# Substitutions in an antibody Fv against a Trichococcus DNA topoisomerase

The target, a Trichococcus DNA topoisomerase or possibly one domain of it: MSDTFFQEKTREQVLEWLRVKYDKGFRYVVRDCVNDTWLVIYSMKPKRYMDDGCWGYRERDFDNIESMPAEIIRNSDMHEISWNNRSPTDLEKLLKIGVK

The starting Fv: VH: QVQLQQSGAELVRAGSSVKMSCKASGYTFTDYIFNWVKQRPGQGLEWIGYIIAYNGKTSYNEKFKGKTTLTVDRSSSTAYMQLRSLTSEDAAVYFCARQKYYNRPIPLARMDSWGQGTTLTVSS VL: DIQMTQTTSSLSASLGDRVTISCRASQDIATVLNWYQQKPDGTVKLLIYYAKNLQSGVPSRFSGSGSGTDYSLTISNLEHEDIATYFCQQTLKLPFTFGGGTKLEIK

In silico complex, binder last:
Amino acid sequence: MSDTFFQEKTREQVLEWLRVKYDKGFRYVVRDCVNDTWLVIYSMKPKRYMDDGCWGYRERDFDNIESMPAEIIRNSDMHEISWNNRSPTDLEKLLKIGVK
Amino acid sequence: QVQLQQSGAELVRAGSSVKMSCKASGYTFTDYIFNWVKQRPGQGLEWIGYIIAYNGKTSYNEKFKGKTTLTVDRSSSTAYMQLRSLTSEDAAVYFCARQKYYNRPIPLARMDSWGQGTTLTVSS
Amino acid sequence: DIQMTQTTSSLSASLGDRVTISCRASQDIATVLNWYQQKPDGTVKLLIYYAKNLQSGVPSRFSGSGSGTDYSLTISNLEHEDIATYFCQQTLKLPFTFGGGTKLEIK
């Protein structure tokens, strides 16, 4: 991890990072309840584990979770990405990919 | 009910090896990572490493690489730690502690259940 | 490695007191910090995870706070069963590291 990994990122920095990660196959972004200072991105749709206060992949709910990468970025103030959202935020919609 | 039952106290000669166990019950074993923690008398806690129960993959504190080997037996829901080439520095209480496993960049590493500890004494 | 410092190694208080135990990290750990209680018999129990979340079954008189490098555990209305040593732990980066502990005693 780079020395800047732990620094709070601005909305603009997060959106720039998300565009790069979308091109690498990431499709969803979430925020956990139990650790709300980070955004987590996934290539496939994660599940919300209400008892644990987090999103993710667990092996009994998914096949091959070790091949399903996830990444994290520090950001506390993009509140539209929230634990209270019933579904993960779709990166295509957030980044307005394909919208004219 | 969740239990982590550790093997009994050990008295072992310097230079030899010891293998201690941590038997899990009351939950789905393969949902968890097992951490091992060292506590020497009058000192704090030191993280040794963990093992992922699902696939047997390990992560070690650099200080303990070469000293320790972590394994699991999924059929008996038991985690093991072997310590080799024992010295007086290895005399301590050793804890196993579980954490729930998710495939995440930052683990949800809250050690929510701890074994009772295994006391290791090393004789010369 | 991230160093965790609990500068107070021993603390004396009276029943019913409000007690605060401090923990400092050598770098920003973004609230990725847990608190554990070790009773005199050696048993260890998770109290607080990710700085402020109360573990199931832990009395509500325990609370955690902090951000960046500075964190604290508060016991409001100290009871006799709270005699223990309290450890903070960061789990942001490997190796996971613990503070040196704060031993709480009753006057």

The site combined an acidic loop residue, Asp52, with strands bearing Trp38, Tyr49, Cys54 and Ile72. CDR-H3 made most of the starting contacts, while VL reached Phe6, Val34 and Arg74. Antibody residues are marked VH or VL and numbered sequentially along each chain; unmarked residues are the target's.

All structures and binding changes were computed, and none was measured in the lab. Each mutant was built from and compared with the best design so far, called the reference.

## 1. VH Tyr54 and VH Tyr102

VH tyrosine 54 to asparagine was paired with VH tyrosine 102 to phenylalanine. The first had rested against Glu59; the second had contacted Tyr49, Cys54 and Asp52, hydrogen-bonding to the last.

The pair was predicted to be harmless, and the reference stood. VH Asn54 hydrogen-bonded to Glu59, and VH Phe102 kept its packing and added Arg58, suggesting that the hydroxyl was dispensable here.

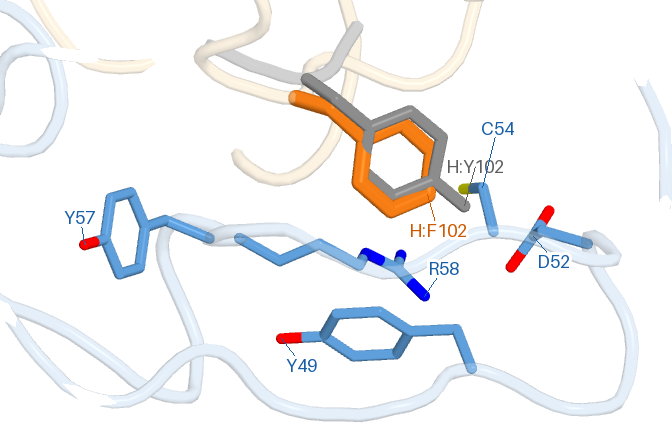
VH tyrosine 102 to phenylalanine beside Tyr49, Asp52 and Cys54, with the old side chain gray, the new one orange and target residues blue. Throughout, dashed lines are the polar contacts of just the one model drawn; the text follows the consensus of the predictions, so the two can differ.

## 2. VH Arg104 and VH Pro105

VH arginine 104 to tryptophan replaced a salt bridge partner of Asp32 that also bonded to the Trp55 backbone. VH proline 105 to valine replaced a ring lying against Ala70 and Glu71.

This mutant was predicted to bind worse. It could not be placed reliably, so the cause remained uncertain.

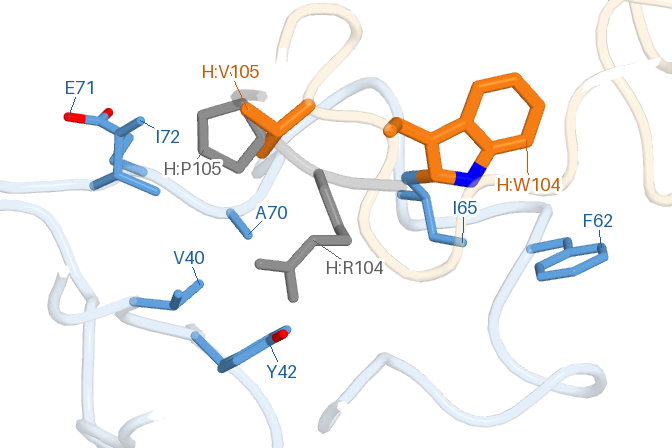
VH arginine 104 to tryptophan and VH proline 105 to valine near Val40, Tyr42 and Ala70.

## 3. VH Tyr54 and VL Asn53

VH tyrosine 54 to phenylalanine altered a Glu59 contact, and VL asparagine 53 to glutamate altered a residue hydrogen-bonded to the Val34 backbone.

The modelled interaction got weaker, with no dependable pose. Glutamate cannot donate a hydrogen bond as asparagine does, which may have contributed.

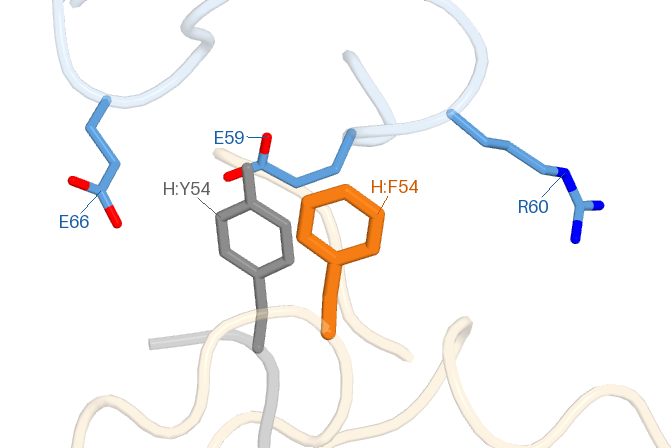
VH tyrosine 54 to phenylalanine near Glu59, Arg60 and Glu66.

## 4. VH Tyr102 and VH Asn103

VH tyrosine 102 to phenylalanine, at the Asp52 hydrogen bond, came with VH asparagine 103 to aspartate, whose backbone had bonded to that of Tyr57.

Both were predicted to be tolerated, without displacing the reference. VH Phe102 again reached Arg58. VH Asp103 leaned on Tyr57 and kept the backbone bond, which needs no particular side chain.

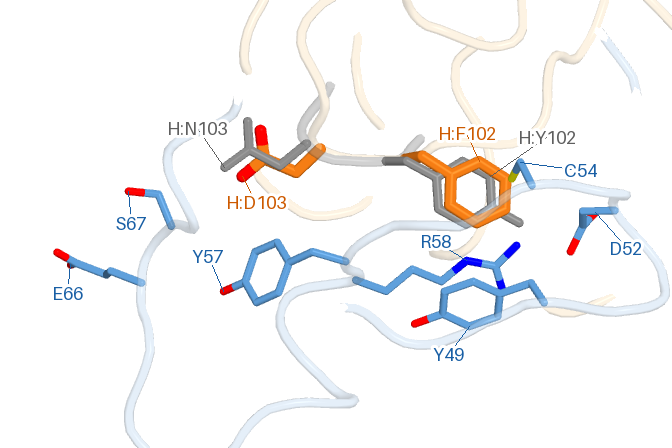
VH tyrosine 102 to phenylalanine and VH asparagine 103 to aspartate near Asp52, Tyr57 and Arg58.

## 5. VH Asn103 and VL Lys93

VH asparagine 103 to aspartate, at Tyr57, was combined with VL lysine 93 to glutamine, at Phe6.

Predicted binding stayed about level, and neither was kept. VH Asp103 behaved as before. VL Gln93 lost steady contact while VL Leu92 gained Phe5, perhaps in compensation.

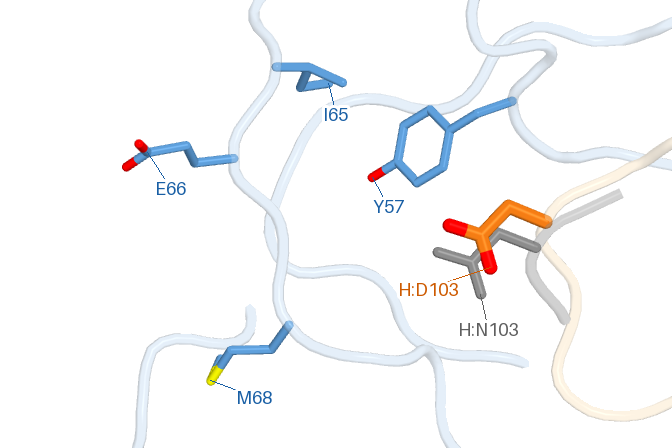
VH asparagine 103 to aspartate near Tyr57, Ile65 and Glu66.

## 6. VH Tyr102 and VL Tyr49

VH tyrosine 102 to lysine removed the ring beside Tyr49, Asp52 and Cys54. VL tyrosine 49 to phenylalanine changed a framework contact with Val34.

The mutant was predicted to bind better and became the reference. VH Lys102 lay against the helical Phe62 and Ile65, VL Phe49 retained Val34, and VL Leu92 gained Trp38. VH Asp31 lost its salt bridges to Arg58 and Arg60, but VH Lys100 escaped the like charge of Arg58. The added hydrophobic contact may have outweighed the losses.

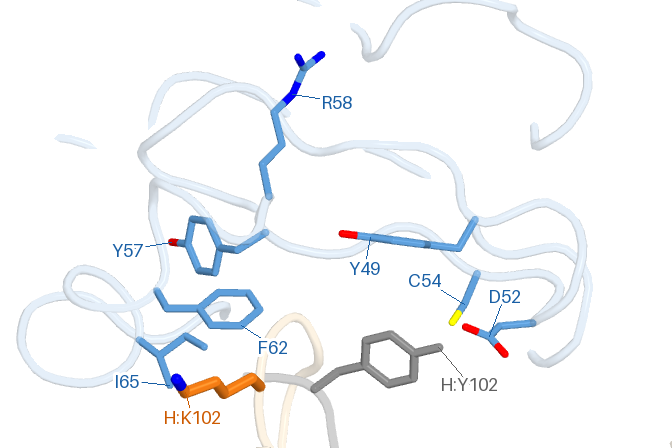
VH tyrosine 102 to lysine among Tyr49, Asp52, Phe62 and Ile65.

## 7. VH Tyr101 and VH Arg104

VH tyrosine 101 to lysine and VH arginine 104 to phenylalanine replaced residues that had grazed Glu66 and contacted Cys54, respectively.

The pair was predicted to be neutral and was left behind. Both new side chains met Ile65, VH Lys101 also met Phe62, and VH Lys102 formed a salt bridge with Asp52. The loop apparently exchanged comparable contacts.

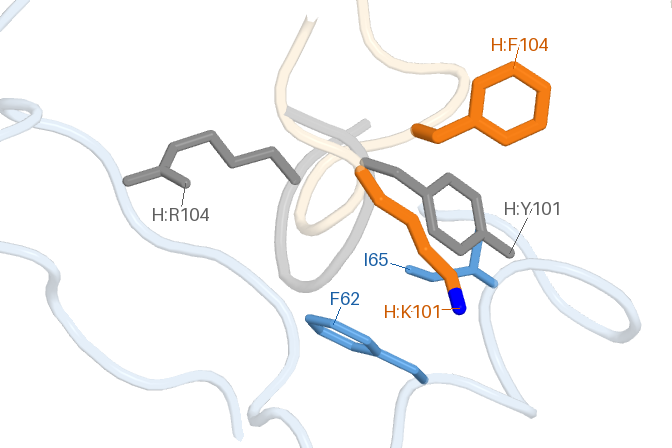
VH tyrosine 101 to lysine and VH arginine 104 to phenylalanine near Phe62 and Ile65, with the old binder laid onto the new pose.

## 8. VH Lys102 and VH Asn103

VH lysine 102 to tyrosine accompanied VH asparagine 103 to glycine. The lysine had touched Phe62 and Ile65; the asparagine, Tyr49, Gly56, Tyr57 and Phe62.

The modelled interaction got stronger, and both were carried forward. VH Tyr102 regained its original partners, added Gly56 and bonded to the Tyr57 backbone. VH Gly103 made a backbone bond with Ala70, while VH Tyr54 and VH Tyr101 covered Phe62. Glycine's flexibility plausibly let the loop engage strand and helix together.

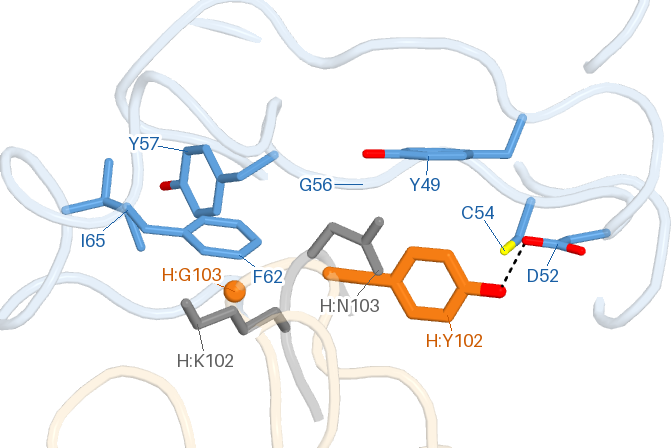
VH lysine 102 to tyrosine and VH asparagine 103 to glycine near Tyr49, Tyr57 and Phe62.

## 9. VH Tyr102 and VL Asn53

VH tyrosine 102 to glutamate changed the residue spanning Tyr49, Asp52 and Cys54, and VL asparagine 53 to aspartate changed a hydrogen bond to Val34.

The combination was predicted to be very damaging, and no reliable pose emerged. Repulsion from Asp52 and loss of the VL hydrogen-bond donor were both possible causes.

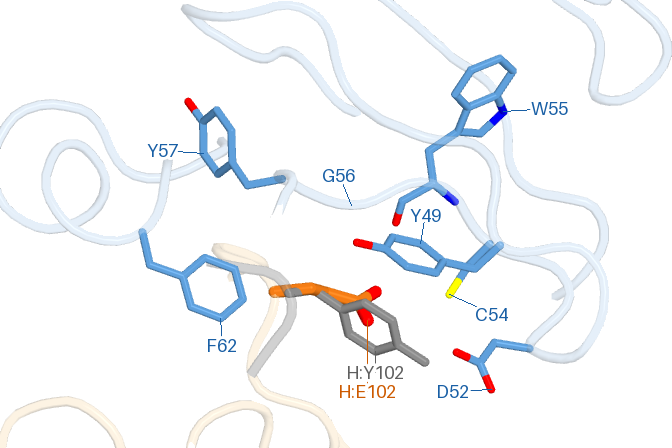
VH tyrosine 102 to glutamate near Tyr49, Asp52 and Cys54.

## 10. VH Arg104 and VH Pro107

VH arginine 104 to lysine affected contacts with Asp32, Trp55 and Ala70; VH proline 107 to alanine affected one with Ile72.

These were predicted to be harmless but were not adopted. VH Lys104 preserved arginine's contacts and added Tyr42. VH Ala107 lost its hold on Ile72, but VH Leu108 moved in, probably covering the loss.

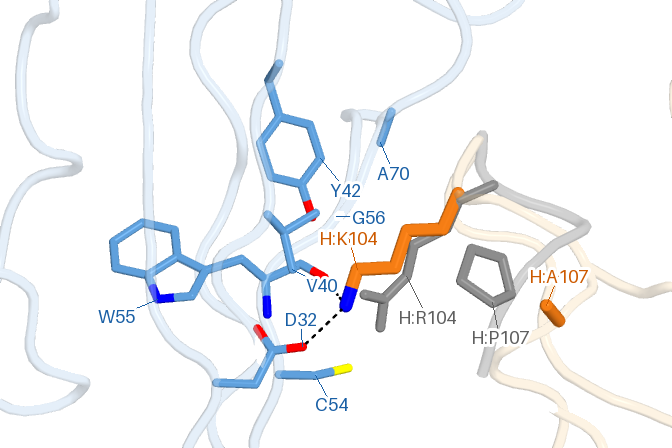
VH arginine 104 to lysine and VH proline 107 to alanine, with Asp32, Tyr42 and Trp55.

## 11. VH Tyr101 and VH Tyr102

VH tyrosine 101 to isoleucine, at Phe62, was joined by VH tyrosine 102 to phenylalanine, at the Tyr49 and Asp52 patch.

The mutant was predicted to bind much worse. VH Ile101 still touched Phe62, but VH Phe102 lacked the Gly56 contact and both hydrogen bonds, and VH Tyr54 left Asp63. Earlier tolerance of VH Phe102 cast suspicion on the branched isoleucine, although the loop had since rearranged.

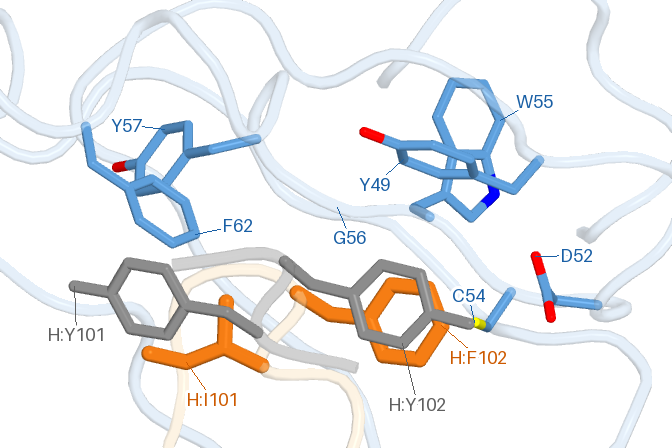
VH tyrosine 101 to isoleucine and VH tyrosine 102 to phenylalanine near Asp52, Tyr57 and Phe62.

## 12. VH Tyr101 and VL Thr31

VH tyrosine 101 to glutamate replaced a ring on Phe62, and VL threonine 31 to alanine trimmed a residue brushing Asn35 and Thr37.

The pair was predicted to be harmful. VH Glu101 stayed on Phe62, VL Ala31 made no lasting contact, and CDR-H3 neighbours lost packing on Gly56 and Ile72. A carboxylate probably suited this partly acidic helix poorly.

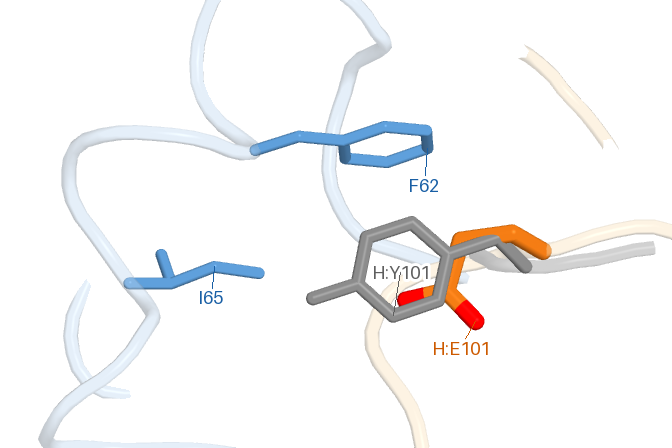
VH tyrosine 101 to glutamate beside Phe62 and Ile65.

## 13. VH Gly103 and VL Ala30

VH glycine 103 to aspartate came with VL alanine 30 to leucine. The glycine had bonded to the Ala70 backbone; the alanine had bonded to Thr37 and touched Trp38 and Arg74.

The modelled interaction got far weaker. The pose shifted, taking VH Asp103 to Tyr57, VL Leu30 to Phe6 and Trp38, and VH Tyr54 off Phe62 and Asp63. Either larger side chain could have forced the move.

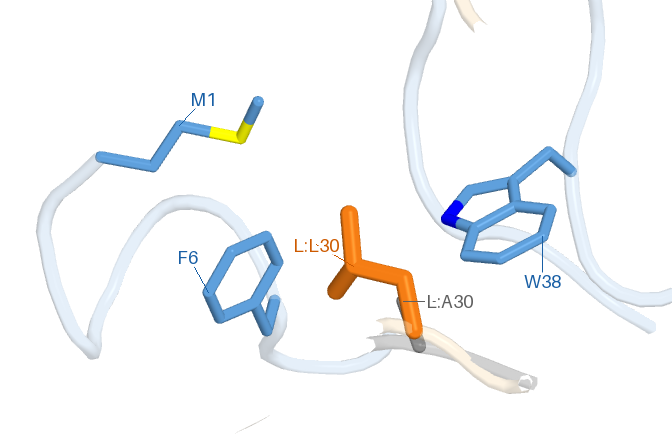
VL alanine 30 to leucine near Met1, Phe6 and Trp38, with the old binder laid onto the new pose.

## 14. VL Phe49 and VL Leu92

VL phenylalanine 49 to asparagine and VL leucine 92 to valine shrank the residues covering Val34 and the Phe6 and Trp38 rings, respectively.

Binding was predicted to be worse. VL Asn49 scarcely reached Val34, VL Val92 exchanged Trp38 for Phe5, and VL Ala30 lost Thr37 and Arg74. Reduced hydrophobic cover was a likely cause.

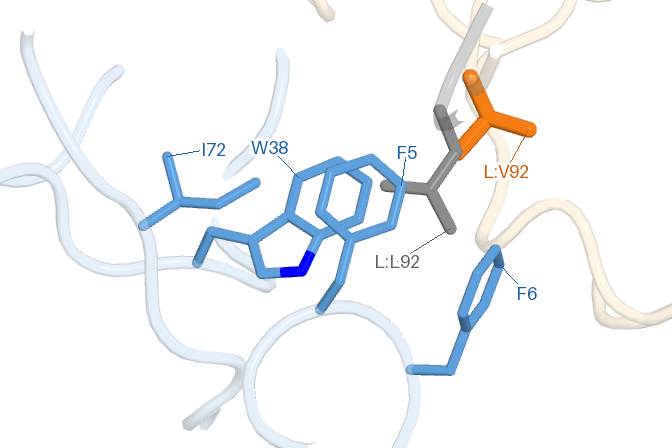
VL leucine 92 to valine near Phe5, Phe6 and Trp38.

## 15. VH Gly103 and VL Thr31

VH glycine 103 to aspartate, at the Ala70 backbone bond, was paired with VL threonine 31 to aspartate, on the fringe of Asn35 and Thr37.

This was predicted to be severely damaging. Both aspartates merely skimmed the target, and VH Tyr102 lost its packing on Tyr49 and Asp52. A side chain at VH 103 may have dislodged its neighbour.

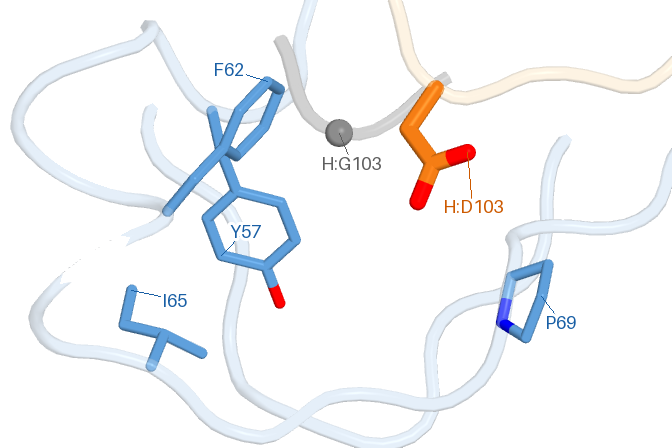
VH glycine 103 to aspartate near Tyr57, Ile65 and Pro69.

## 16. VH Lys100 and VH Arg104

VH lysine 100 to arginine changed a salt bridge partner of Asp52. VH arginine 104 to histidine changed the residue engaging Asp32, Trp55 and Ala70.

The pair was predicted to be advantageous and entered the reference. VH Arg100 kept the salt bridge and added Tyr49. VH His104 hydrogen-bonded to Asp32 and nestled against Trp38 and Cys54, while VL Val32 gained Trp38. Both flat side chains seemed to combine polar bonding with aromatic packing, though their shares could not be separated.

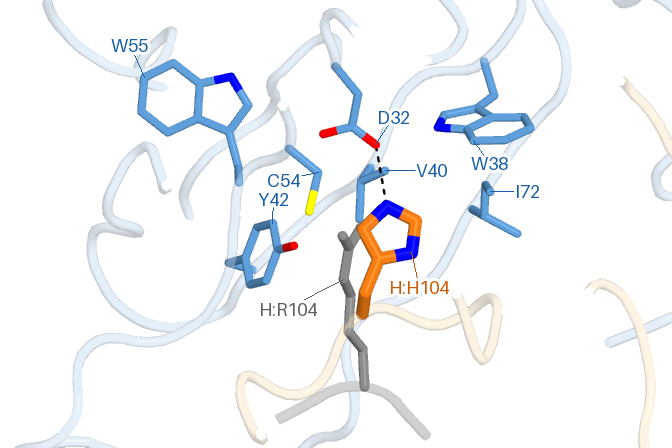
VH arginine 104 to histidine near Asp32, Trp38 and Cys54.

## 17. VH Gly103 and VL Thr31

VH glycine 103 to aspartate and VL threonine 31 to aspartate were applied to the updated reference. Here the glycine lay lightly against Ile65 and Ala70, and the threonine hydrogen-bonded to Asn35.

The mutant was predicted to bind far worse. VH Asp103 turned to Tyr57, VL Asp31 lost the hydrogen bond, VH Tyr54 left Phe62, and VH Arg100 left Tyr49 and neared the like-charged Arg58. Aspartate had been an acceptable stand-in for asparagine at VH 103, but apparently could not support the arrangement glycine allowed.

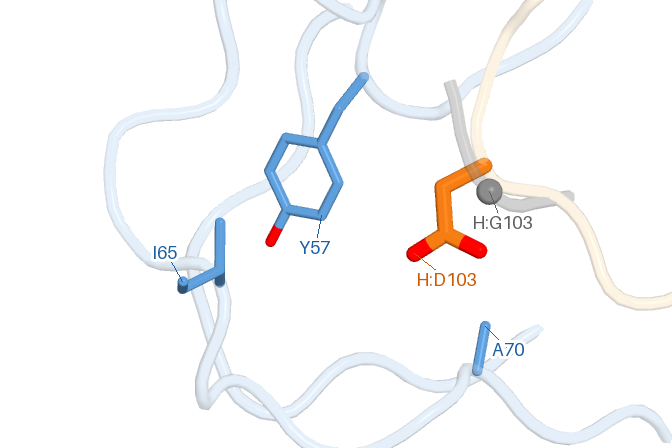
VH glycine 103 to aspartate near Tyr57, Ile65 and Ala70.

## 18. VH Tyr101 and VH Pro105

VH tyrosine 101 to valine removed the ring on Phe62 and Ile65. VH proline 105 to valine removed the one against Val40, Ala70, Glu71 and Ile72.

The modelled interaction weakened sharply. VH Val101 only grazed Ile65, and VH Val105 had no stable partner. Shorter reach and a less constrained loop probably both mattered.

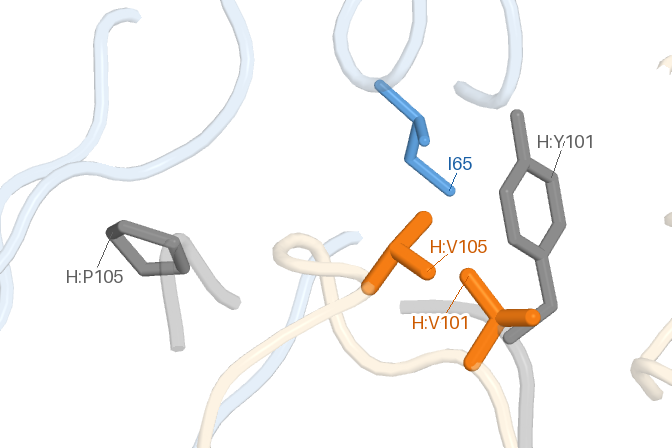
VH tyrosine 101 to valine and VH proline 105 to valine, with Ile65 and the old binder laid onto the new pose.

## What this target wants from a binder

The best design was mutant 16: VH: QVQLQQSGAELVRAGSSVKMSCKASGYTFTDYIFNWVKQRPGQGLEWIGYIIAYNGKTSYNEKFKGKTTLTVDRSSSTAYMQLRSLTSEDAAVYFCARQRYYGHPIPLARMDSWGQGTTLTVSS VL: DIQMTQTTSSLSASLGDRVTISCRASQDIATVLNWYQQKPDGTVKLLIFYAKNLQSGVPSRFSGSGSGTDYSLTISNLEHEDIATYFCQQTLKLPFTFGGGTKLEIK

It carried VH Arg100, VH Gly103, VH His104 and VL Phe49, had a confidently modelled interface, and was predicted to bind far better than the start.

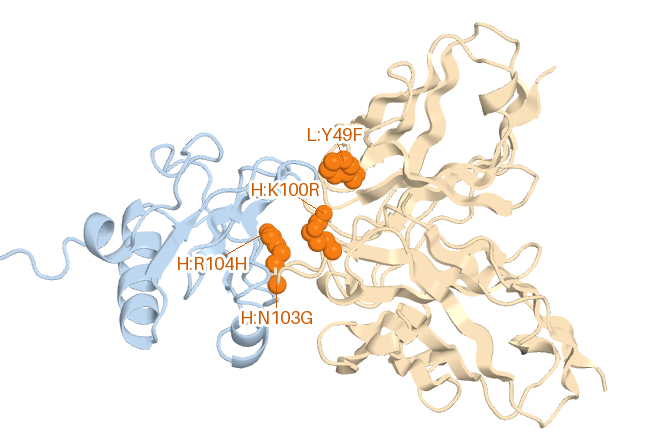
The final complex, with the target pale blue, the binder pale orange and side chains differing from the start as orange spheres.

Because substitutions came in pairs, single-position preferences remained inferences. The predictions favored a CDR-H3 with positive charges at VH 100 and VH 110 against Asp52, and tyrosines at VH 101 and VH 102 covering the Phe62 helix and the Tyr49 patch. They also favored glycine at VH 103, proline at VH 105 and a hydrogen-bond donor for Asp32 at VH 104, with histidine in the best combination. Around these, VH Ile106 and VH Leu108 covered Trp38, VH Tyr54 held Phe62 and Asp63, and hydrophobic VL Phe49 and VL Leu92 met Val34 and Phe6.

The predictions argued against branched or acidic residues at VH 101, glutamate at VH 102, aspartate in place of VH Gly103, valine at VH 105, acids at VL 31 or VL 53, and shrinking VL 49 and VL 92 together.